Researcher: The target is UPF0738 protein AMD01_00695, from Bacillaceae.

Target sequence: MQKRIEVKKSHSDQDTVYLTSELFDGEITQASATGQMITDSDHVSFIYLVDINDQFTYVSLTKEVWPHLKEVLTHNKNVKLTINDTEIELPGVKEELSYLVENIEGNANYGDDMVNEVERVFLDKEEQ

Starting nanobody, numbered sequentially along the chain: QVQLVETGGGLVQPGGSLRLSCTASGFTFGYYIMNWVRQAPGKGLEWLSSILRNGGSTLYADSVKGRFTISRDNAKNTLYLQMNSLQPDDTAVYFCAKSAGNDISPGMDYWGQGTQVTVSS

In silico complex, binder last:
């Protein structure tokens, strides 16, 4: 079972979106970003995969931070993630997120809630 | 229109190795998580491994971790499974399967016909 931590806090400046996760249980001896994203459609979130202590952790980017994630796509911002006291860069978010949004649009395989929220936030679509 | 064709199965002695291939067509291969699943005689389906779209992240079942390696070549629309240190209880039909989406708990919507692997002394 992969560890999962949630990110519900974010802020941004002109160049960077800053994400802050909930506490990771345990000491972080190393953390590196994989550049890979998937979804967790049951929780309506995007997952960024991070290697923490030689094990993958699912970093769940919840709906609360999606407006700032949209800025990555629209304003080409860098992304940084703070886990406990460790800050790392998250490369590849623009590419991966763009790709996921395209794949999710109109795709019932992701379920209605995920599709509707992605279309509303990232594609500026209103309800029906 | 979606097709997945597994090859590379066969008979091998315990401790041996095989490399399975899966050639995909009818969809944009590089857009999807791909999987290996097996079914031993008289048993249910067992998920073995998944690989994310650009090949950088791989997941394994505990039963095969350290012995099996999943990889993909998106330019060739091909998925691979390198199987080392094979034992008799690895005997099964091996399927490649496309995830329905890029999700942590995806259904698998398309499957190949499978390739038989038999490990026998």
């Amino acid at each position: 079972m992969q560890k999962r931590i949630e990110v519900k806090k974010s802020h941004s400046d002109q160049d960077t979106v800053y994400l802050t996760s909930e506490l990771f249980d345990g000491e972080i001896t190393q953390a590196s970003a994989t550049g890979q994203m998937i979804t967790d459609s049951d929780h309506v979130s995007f997952i960024y995969l991070v290697d923490i202590n030689d094990q993958f952790t699912y970093v769940s980017l919840t709906k609360e931070v999606w407006p700032h994630l949209k800025e990555v796509l629209t304003h080409n911002k860098n992304v940084k993630l703070t886990i406990n006291d460790t800050e790392i860069e998250l490369p590849g978010v623009k590419e991966e997120l763009s790709y996921l949004v395209e794949n999710i649009e109109g795709n019932a395989n992701y379920g209605d809630d995920m599709v509707n929220e992605v279309e509303r936030v990232f594609l500026d679509k209103e309800e029906q | 229109q979606v097709q997945l064709v597994e090859t590379g199965g066969g008979l091998v002695q315990p401790g041996g190795s095989l490399r399975l291939s899966c050639t995909a067509s009818g969809f944009t291969f590089g857009y999807y998580i791909m999987n290996w699943v097996r079914q031993a005689p008289g048993k249910g389906l067992e998920w073995l491994s998944s690989i994310l779209r650009n090949g950088g992240s791989t997941l394994y079942a505990d039963s095969v971790k350290g012995r099996f390696t999943i990889s993909r070549d998106n330019a060739k629309n091909t998925l691979y499974l390198q199987m080392n240190s094979l034992q008799p209880d690895d005997t099964a039909v091996y399927f490649c399967a496309k995830s329905a989406g890029n999700d942590i708990s995806p259904g698998m919507d398309y499957w190949g016909q499978g390739t038989q692997v038999t490990v026998s002394s």

Modeller: The structures, and each change's effect on binding, are computed rather than measured.

Researcher: What does p.Arg53Thr/p.Ala100Tyr do to the binder?

Modeller: In CDR2, Arg53 forms a salt bridge with target Glu96, hydrogen-bonds to the Met37 backbone and lies against Tyr99. In CDR3, Ala100 touches target Asn109 and bonds to it through its backbone. Predicted affinity falls. No reliable pose emerges, and although losing the salt bridge may matter, neither substitution is tested alone.

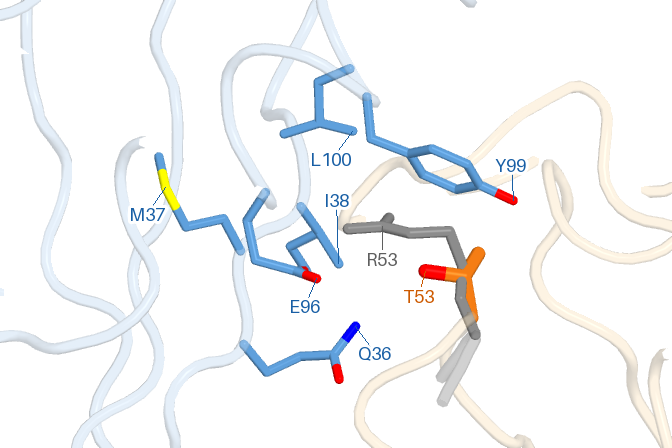
Binder p.Arg53Thr, with the old side chain gray, the new one orange, and target residues including Met37, Glu96 and Tyr99 blue. Dashes in these pictures mark polar contacts in a single prediction; some don't hold up in repeat predictions, and the text doesn't count them.

Researcher: What about p.Asn102Ile, in CDR3?

Modeller: Binder Asn102 hydrogen-bonds to target Asn103 and touches Leu100, while its backbone bonds to target Thr39 and Tyr110. Isoleucine scores far below the parent sequence. Its placement is uncertain, but a hydrocarbon cannot replace the amide's hydrogen bond.

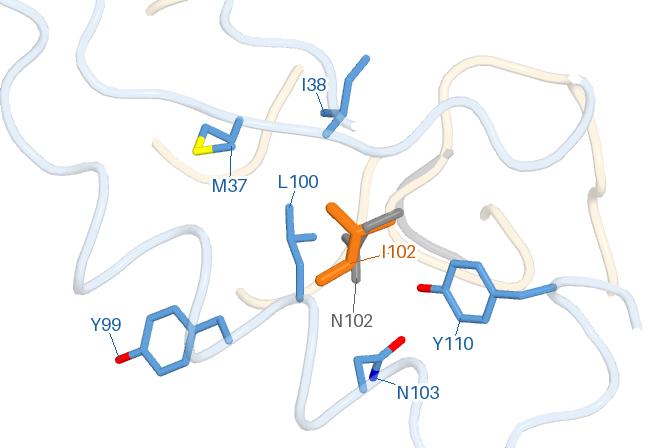
Binder p.Asn102Ile near target Leu100, Asn103 and Tyr110.

Researcher: And the smaller p.Asn102Val?

Modeller: This removes the same partner for target Asn103, and predicted binding is much weaker. There is no dependable pose, but trimming the side chain brings no rescue, suggesting that polarity or shape matters beyond size.

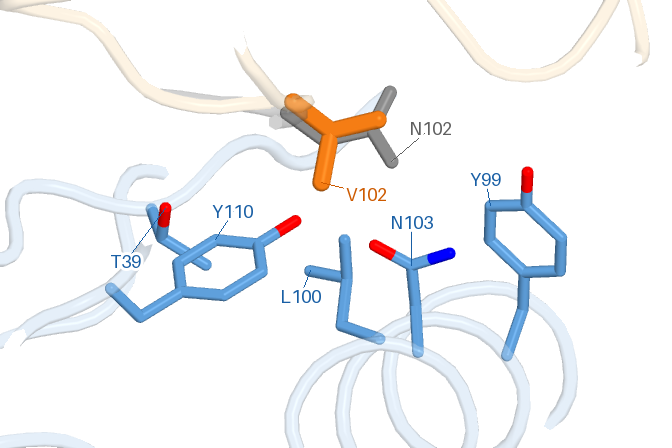
Binder p.Asn102Val with target Thr39, Leu100 and Asn103.

Researcher: How does p.Asn102Glu compare?

Modeller: The amide facing target Asn103 becomes a longer, charged side chain. It scores below the parent sequence, though less severely than the hydrophobic replacements. Glutamate can still accept hydrogen bonds, which might soften the loss, but its contacts are unresolved.

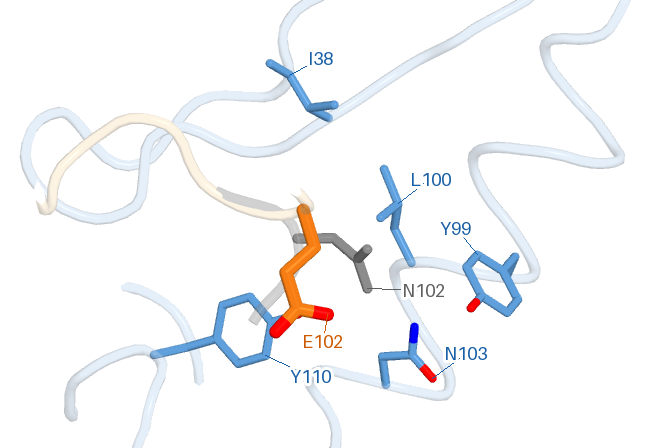
Binder p.Asn102Glu beside target Tyr99, Leu100 and Asn103.

Researcher: What happens in CDR1 with p.Tyr31Ser?

Modeller: Binder Tyr31 rests against target Tyr99 and hydrogen-bonds to it through its backbone. Predicted affinity is essentially unchanged, so the parent sequence stays. Serine keeps both interactions, suggesting that the ring is dispensable, although binder Ala100 loses its bond to target Asn109.

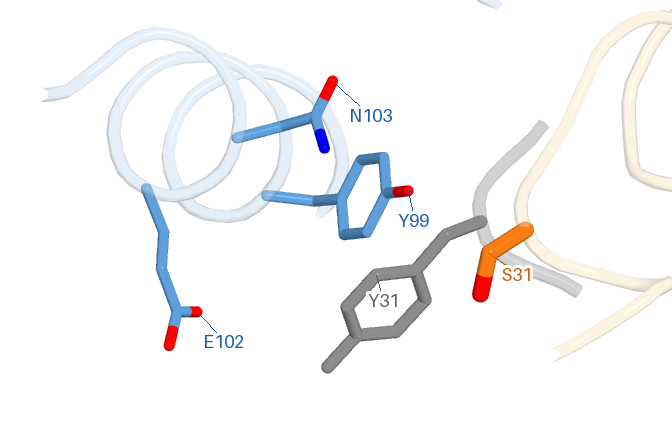
Binder p.Tyr31Ser near target Tyr99, Glu102 and Asn103.

Researcher: And p.Asp103Leu?

Modeller: Binder Asp103, in CDR3, hydrogen-bonds to target Thr39 and Ser41, including the Ser41 backbone, while sitting near the like-charged Asp40. Predicted affinity falls sharply, and the variant cannot be placed with confidence. Those hydrogen bonds probably outweigh any relief from charge repulsion.

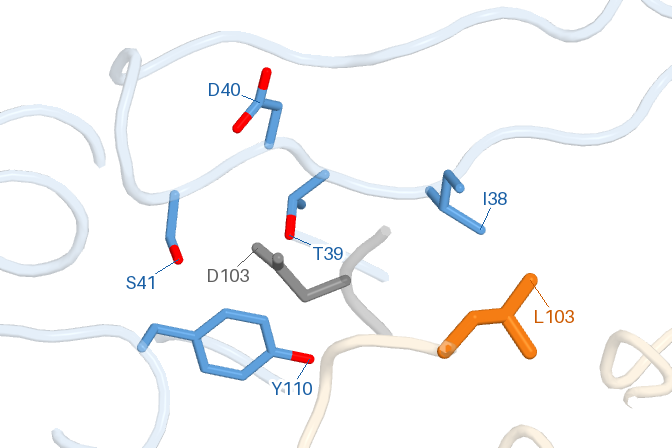
Binder p.Asp103Leu, laid onto the earlier design's pose, with target Thr39, Asp40 and Ser41.

Researcher: What does p.Leu52Ile do?

Modeller: Leu52 in the binder's CDR2 sits against target Gln36 and Ile38. With isoleucine, predicted binding is weaker. The pose is uncertain, but branching closer to the backbone may fit this surface less well.

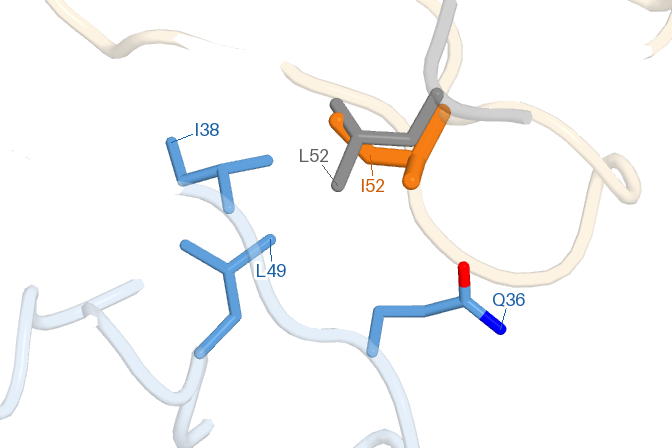
Binder p.Leu52Ile beside target Gln36, Ile38 and Leu49.

Researcher: How does p.Asn102Lys fare?

Modeller: A long, positive side chain replaces the amide bonded to target Asn103. The variant scores far below the parent sequence and has no trustworthy pose. With both charges disfavored, this site seems to prefer a compact, neutral, polar group.

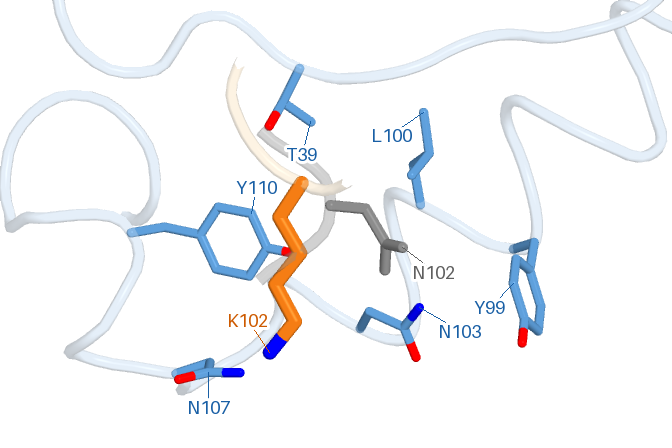
Binder p.Asn102Lys among target Asn103, Asn107 and Tyr110.

Researcher: And p.Ile104Leu?

Modeller: Binder Ile104, in CDR3, nestles against target Ile38, Asp40, Ile47 and Tyr58, and pairs its backbone with that of Thr39. Predicted affinity falls. The new contacts are unclear, though isoleucine's preference for extended backbones may suit pairing with a target strand.

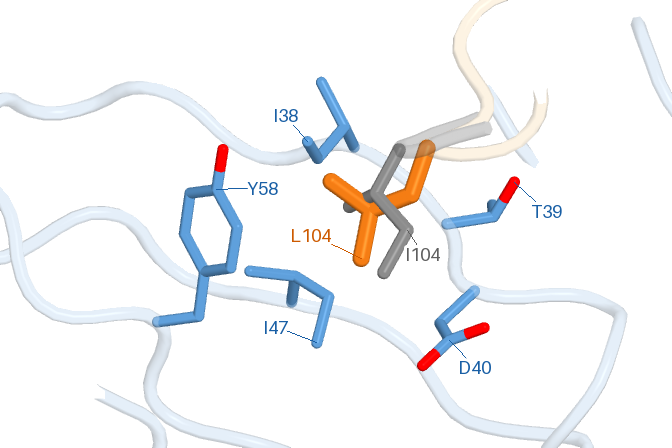
Binder p.Ile104Leu with target Ile38, Thr39, Ile47 and Tyr58.

Researcher: What about p.Tyr31Gly?

Modeller: This removes the side chain lying against target Tyr99. Predicted affinity rises, and the variant becomes the parent sequence. Glycine keeps the backbone bond to Tyr99. Elsewhere, binder Ala100 loses its bond to target Asn109, and binder Asp103 eases away from target Asp40. Added backbone freedom might permit a more comfortable fit, but the contacts do not clearly explain the gain.

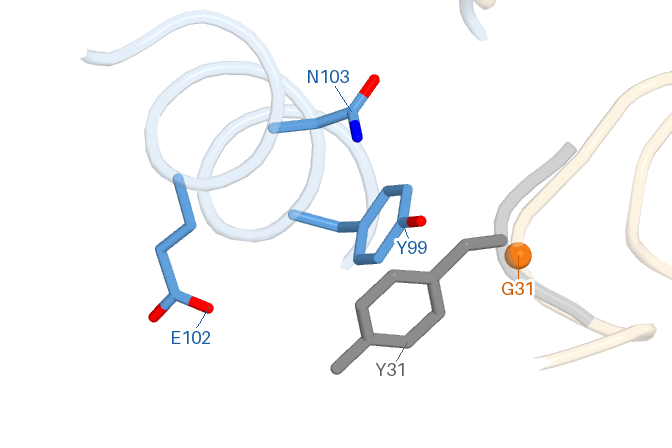
Binder p.Tyr31Gly near target Tyr99, Glu102 and Asn103.

Researcher: What follows from p.Asn54Gly/p.Ser57Arg?

Modeller: In the parent's CDR2, Asn54 touches target Gln36 and Ser57 touches target Phe56. Predicted binding is much weaker. Gly54 hardly reaches Gln36, Arg57 contacts both Gln36 and Phe56, and binder Asp103 meets target Asp40 again. Lost amide packing or an awkwardly placed charge could be responsible, and this trial cannot separate them.

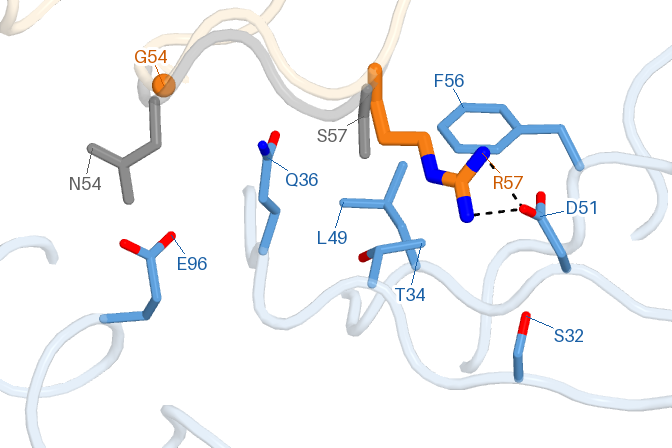
Binder p.Asn54Gly/p.Ser57Arg with target Thr34, Gln36, Leu49 and Phe56.

Researcher: And p.Arg53Leu?

Modeller: Binder Arg53 still engages target Glu96, Tyr99 and the Met37 backbone. Leucine scores far below the parent sequence, with no settled pose. It can supply neither the salt bridge nor the side-chain hydrogen bond, which probably explains the drop.

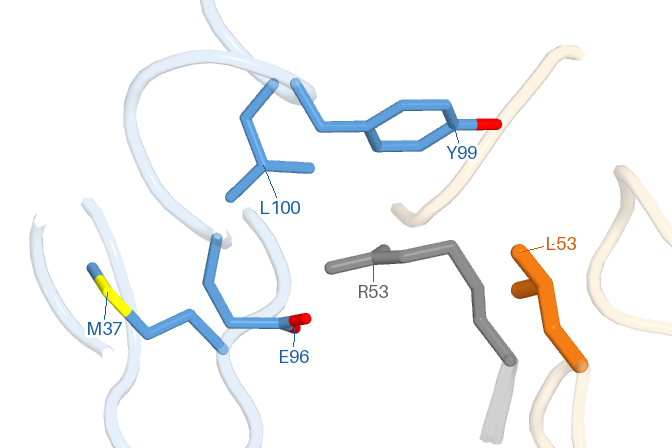
Binder p.Arg53Leu beside target Met37, Glu96 and Tyr99.

Researcher: What does p.Leu59Trp change?

Modeller: Binder Leu59, in CDR2, only grazes target Gln2, Phe56 and Tyr58. Predicted binding is stronger, and the substitution is carried forward. Tryptophan lies against target Leu49, Phe56 and Tyr58 and hydrogen-bonds to Tyr58, while binder Ser57 gains a backbone bond to target Gln36. The broad ring seems to cover a hydrophobic patch that leucine scarcely reaches.

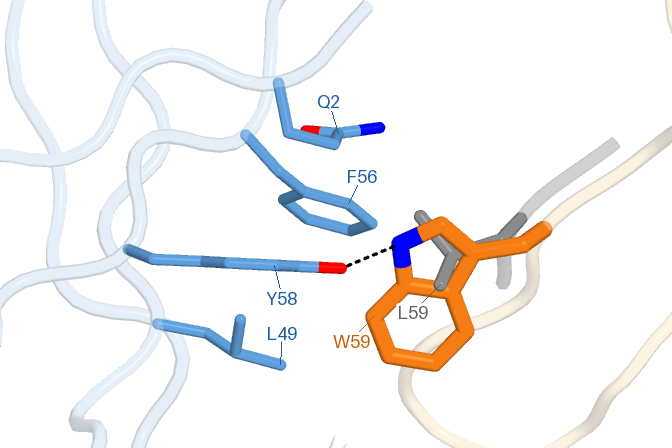
Binder p.Leu59Trp with target Gln2, Leu49, Phe56 and Tyr58.

Researcher: How about p.Tyr32Ser/p.Ala100Thr?

Modeller: Binder Tyr32, in CDR1, brushes target Asn103, and binder Ala100 touches target Asn109. The pair scores about level with the parent sequence and is not kept. Ser32 has no consistent target contact, while Thr100 touches Asn109 and adds a backbone bond to it. Both positions may be tolerant, or their effects may cancel.

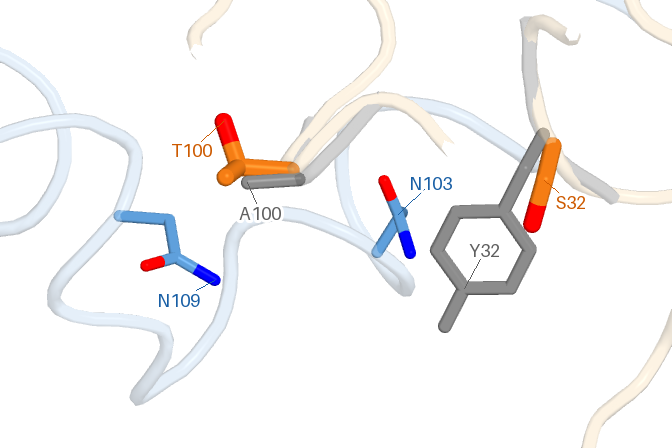
Binder p.Tyr32Ser/p.Ala100Thr near target Asn103 and Asn109.

Researcher: And p.Ser57His/p.Asn102His?

Modeller: Binder Ser57 now hydrogen-bonds to target Gln36 and touches Phe56, while binder Asn102 bonds to target Thr39, Asn103 and Tyr110. Predicted affinity falls steeply, leaving no reliable pose. The earlier trials make losing Asn102 a plausible cause, but His57 may contribute.

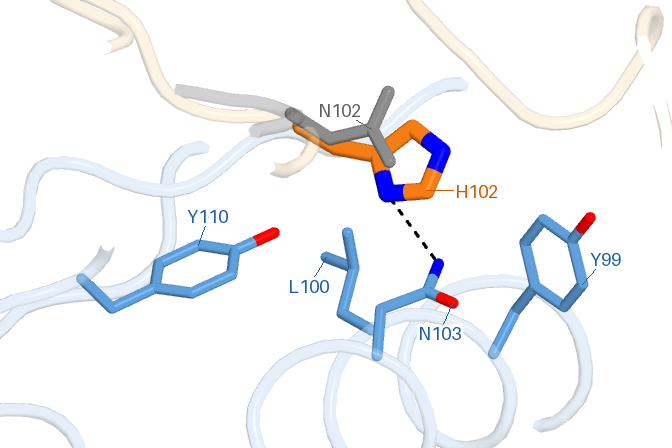
Binder p.Asn102His beside target Tyr99, Leu100, Asn103 and Tyr110.

Researcher: What happens with p.Ser57Val/p.Gly101Ile?

Modeller: Binder Ser57 has those same contacts with target Gln36 and Phe56, and Gly101 in CDR3 scarcely meets target Tyr110. This variant scores above the parent sequence and replaces it. Val57 fits against target Thr34, Gln36, Leu49 and Phe56, and Ile101 against target Asn109 and Tyr110. Binder Trp59 loses its Phe56 contact and Tyr58 hydrogen bond, and binder Ala100 leaves Asn109. The added nonpolar packing probably outweighs these losses and serine's bonds, though neither substitution can be credited alone.

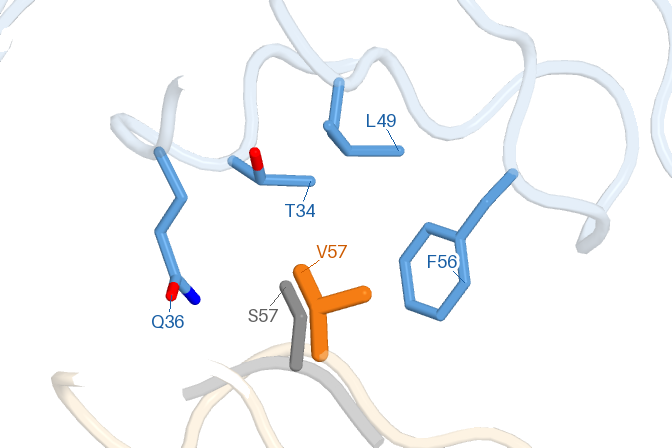
Binder p.Ser57Val with target Thr34, Gln36, Leu49 and Phe56.

Researcher: How does p.Asp103Tyr fare?

Modeller: Binder Asp103 still bonds to target Thr39 and Ser41, close to Asp40. Predicted binding is far weaker, and the pose is unresolved. As with leucine, the likely problem is losing a small carboxylate that accepts several hydrogen bonds.

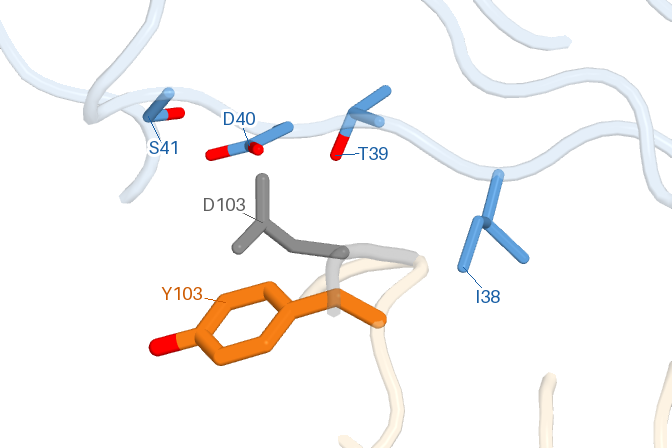
Binder p.Asp103Tyr near target Thr39, Asp40 and Ser41.

Researcher: And p.Gly31Asn/p.Trp59Leu?

Modeller: Binder Gly31 bonds through its backbone to target Tyr99, and binder Trp59 now touches target Gln2, Leu49 and Tyr58. Predicted affinity falls. Asn31 only skims Tyr99, Leu59 contacts just Phe56, and binder Val57 loses target Leu49. Both substitutions remove residues favored earlier, so either could contribute.

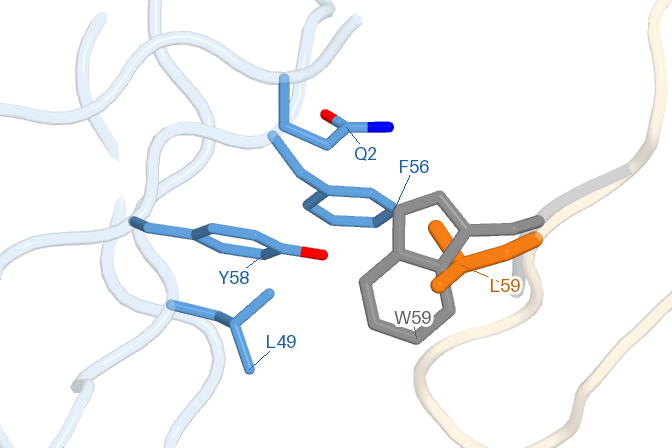
Binder p.Trp59Leu beside target Gln2, Leu49, Phe56 and Tyr58.

Researcher: Which design ranks best overall?

Modeller: The one carrying p.Tyr31Gly/p.Ser57Val/p.Leu59Trp/p.Gly101Ile, which scores far above the start and has a confidently predicted interface.

Final sequence: QVQLVETGGGLVQPGGSLRLSCTASGFTFGGYIMNWVRQAPGKGLEWLSSILRNGGVTWYADSVKGRFTISRDNAKNTLYLQMNSLQPDDTAVYFCAKSAINDISPGMDYWGQGTQVTVSS

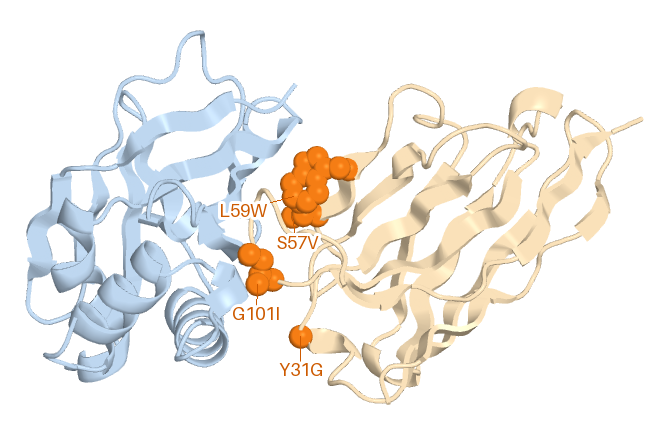
The whole final complex, with the target pale blue, the binder pale orange and side chains that differ from the start as orange spheres.

Researcher: What does this target want from a binder?

Modeller: The predictions favor a CDR3 that pairs with the target strand at Thr39 through the backbones of binder Asn102 and Ile104. Binder position 102 suits a short, neutral amide facing target Asn103, position 103 a small carboxylate for target Thr39 and Ser41, and position 104 isoleucine against target Ile38 and Tyr58.

In CDR2, they favor Arg53 for target Glu96 and the Met37 backbone, Leu52 against target Gln36 and Ile38, and a large aromatic at 59 over target Leu49 and Tyr58. Binder Val57 and Ile101 are favored as a pair of nonpolar contacts, while the case for keeping Asn54 beside target Gln36 rests on a combined trial. In CDR1, glycine is preferred at 31, where the backbone supplies the bond to target Tyr99.

The predictions argue against making the binder's polar anchors at 53, 102 and 103 hydrophobic, putting a charge at 102, or treating leucine and isoleucine as interchangeable at 52 and 104. They favor adding nonpolar bulk where the binder only loosely meets the target's hydrophobic side chains, with those anchors left intact.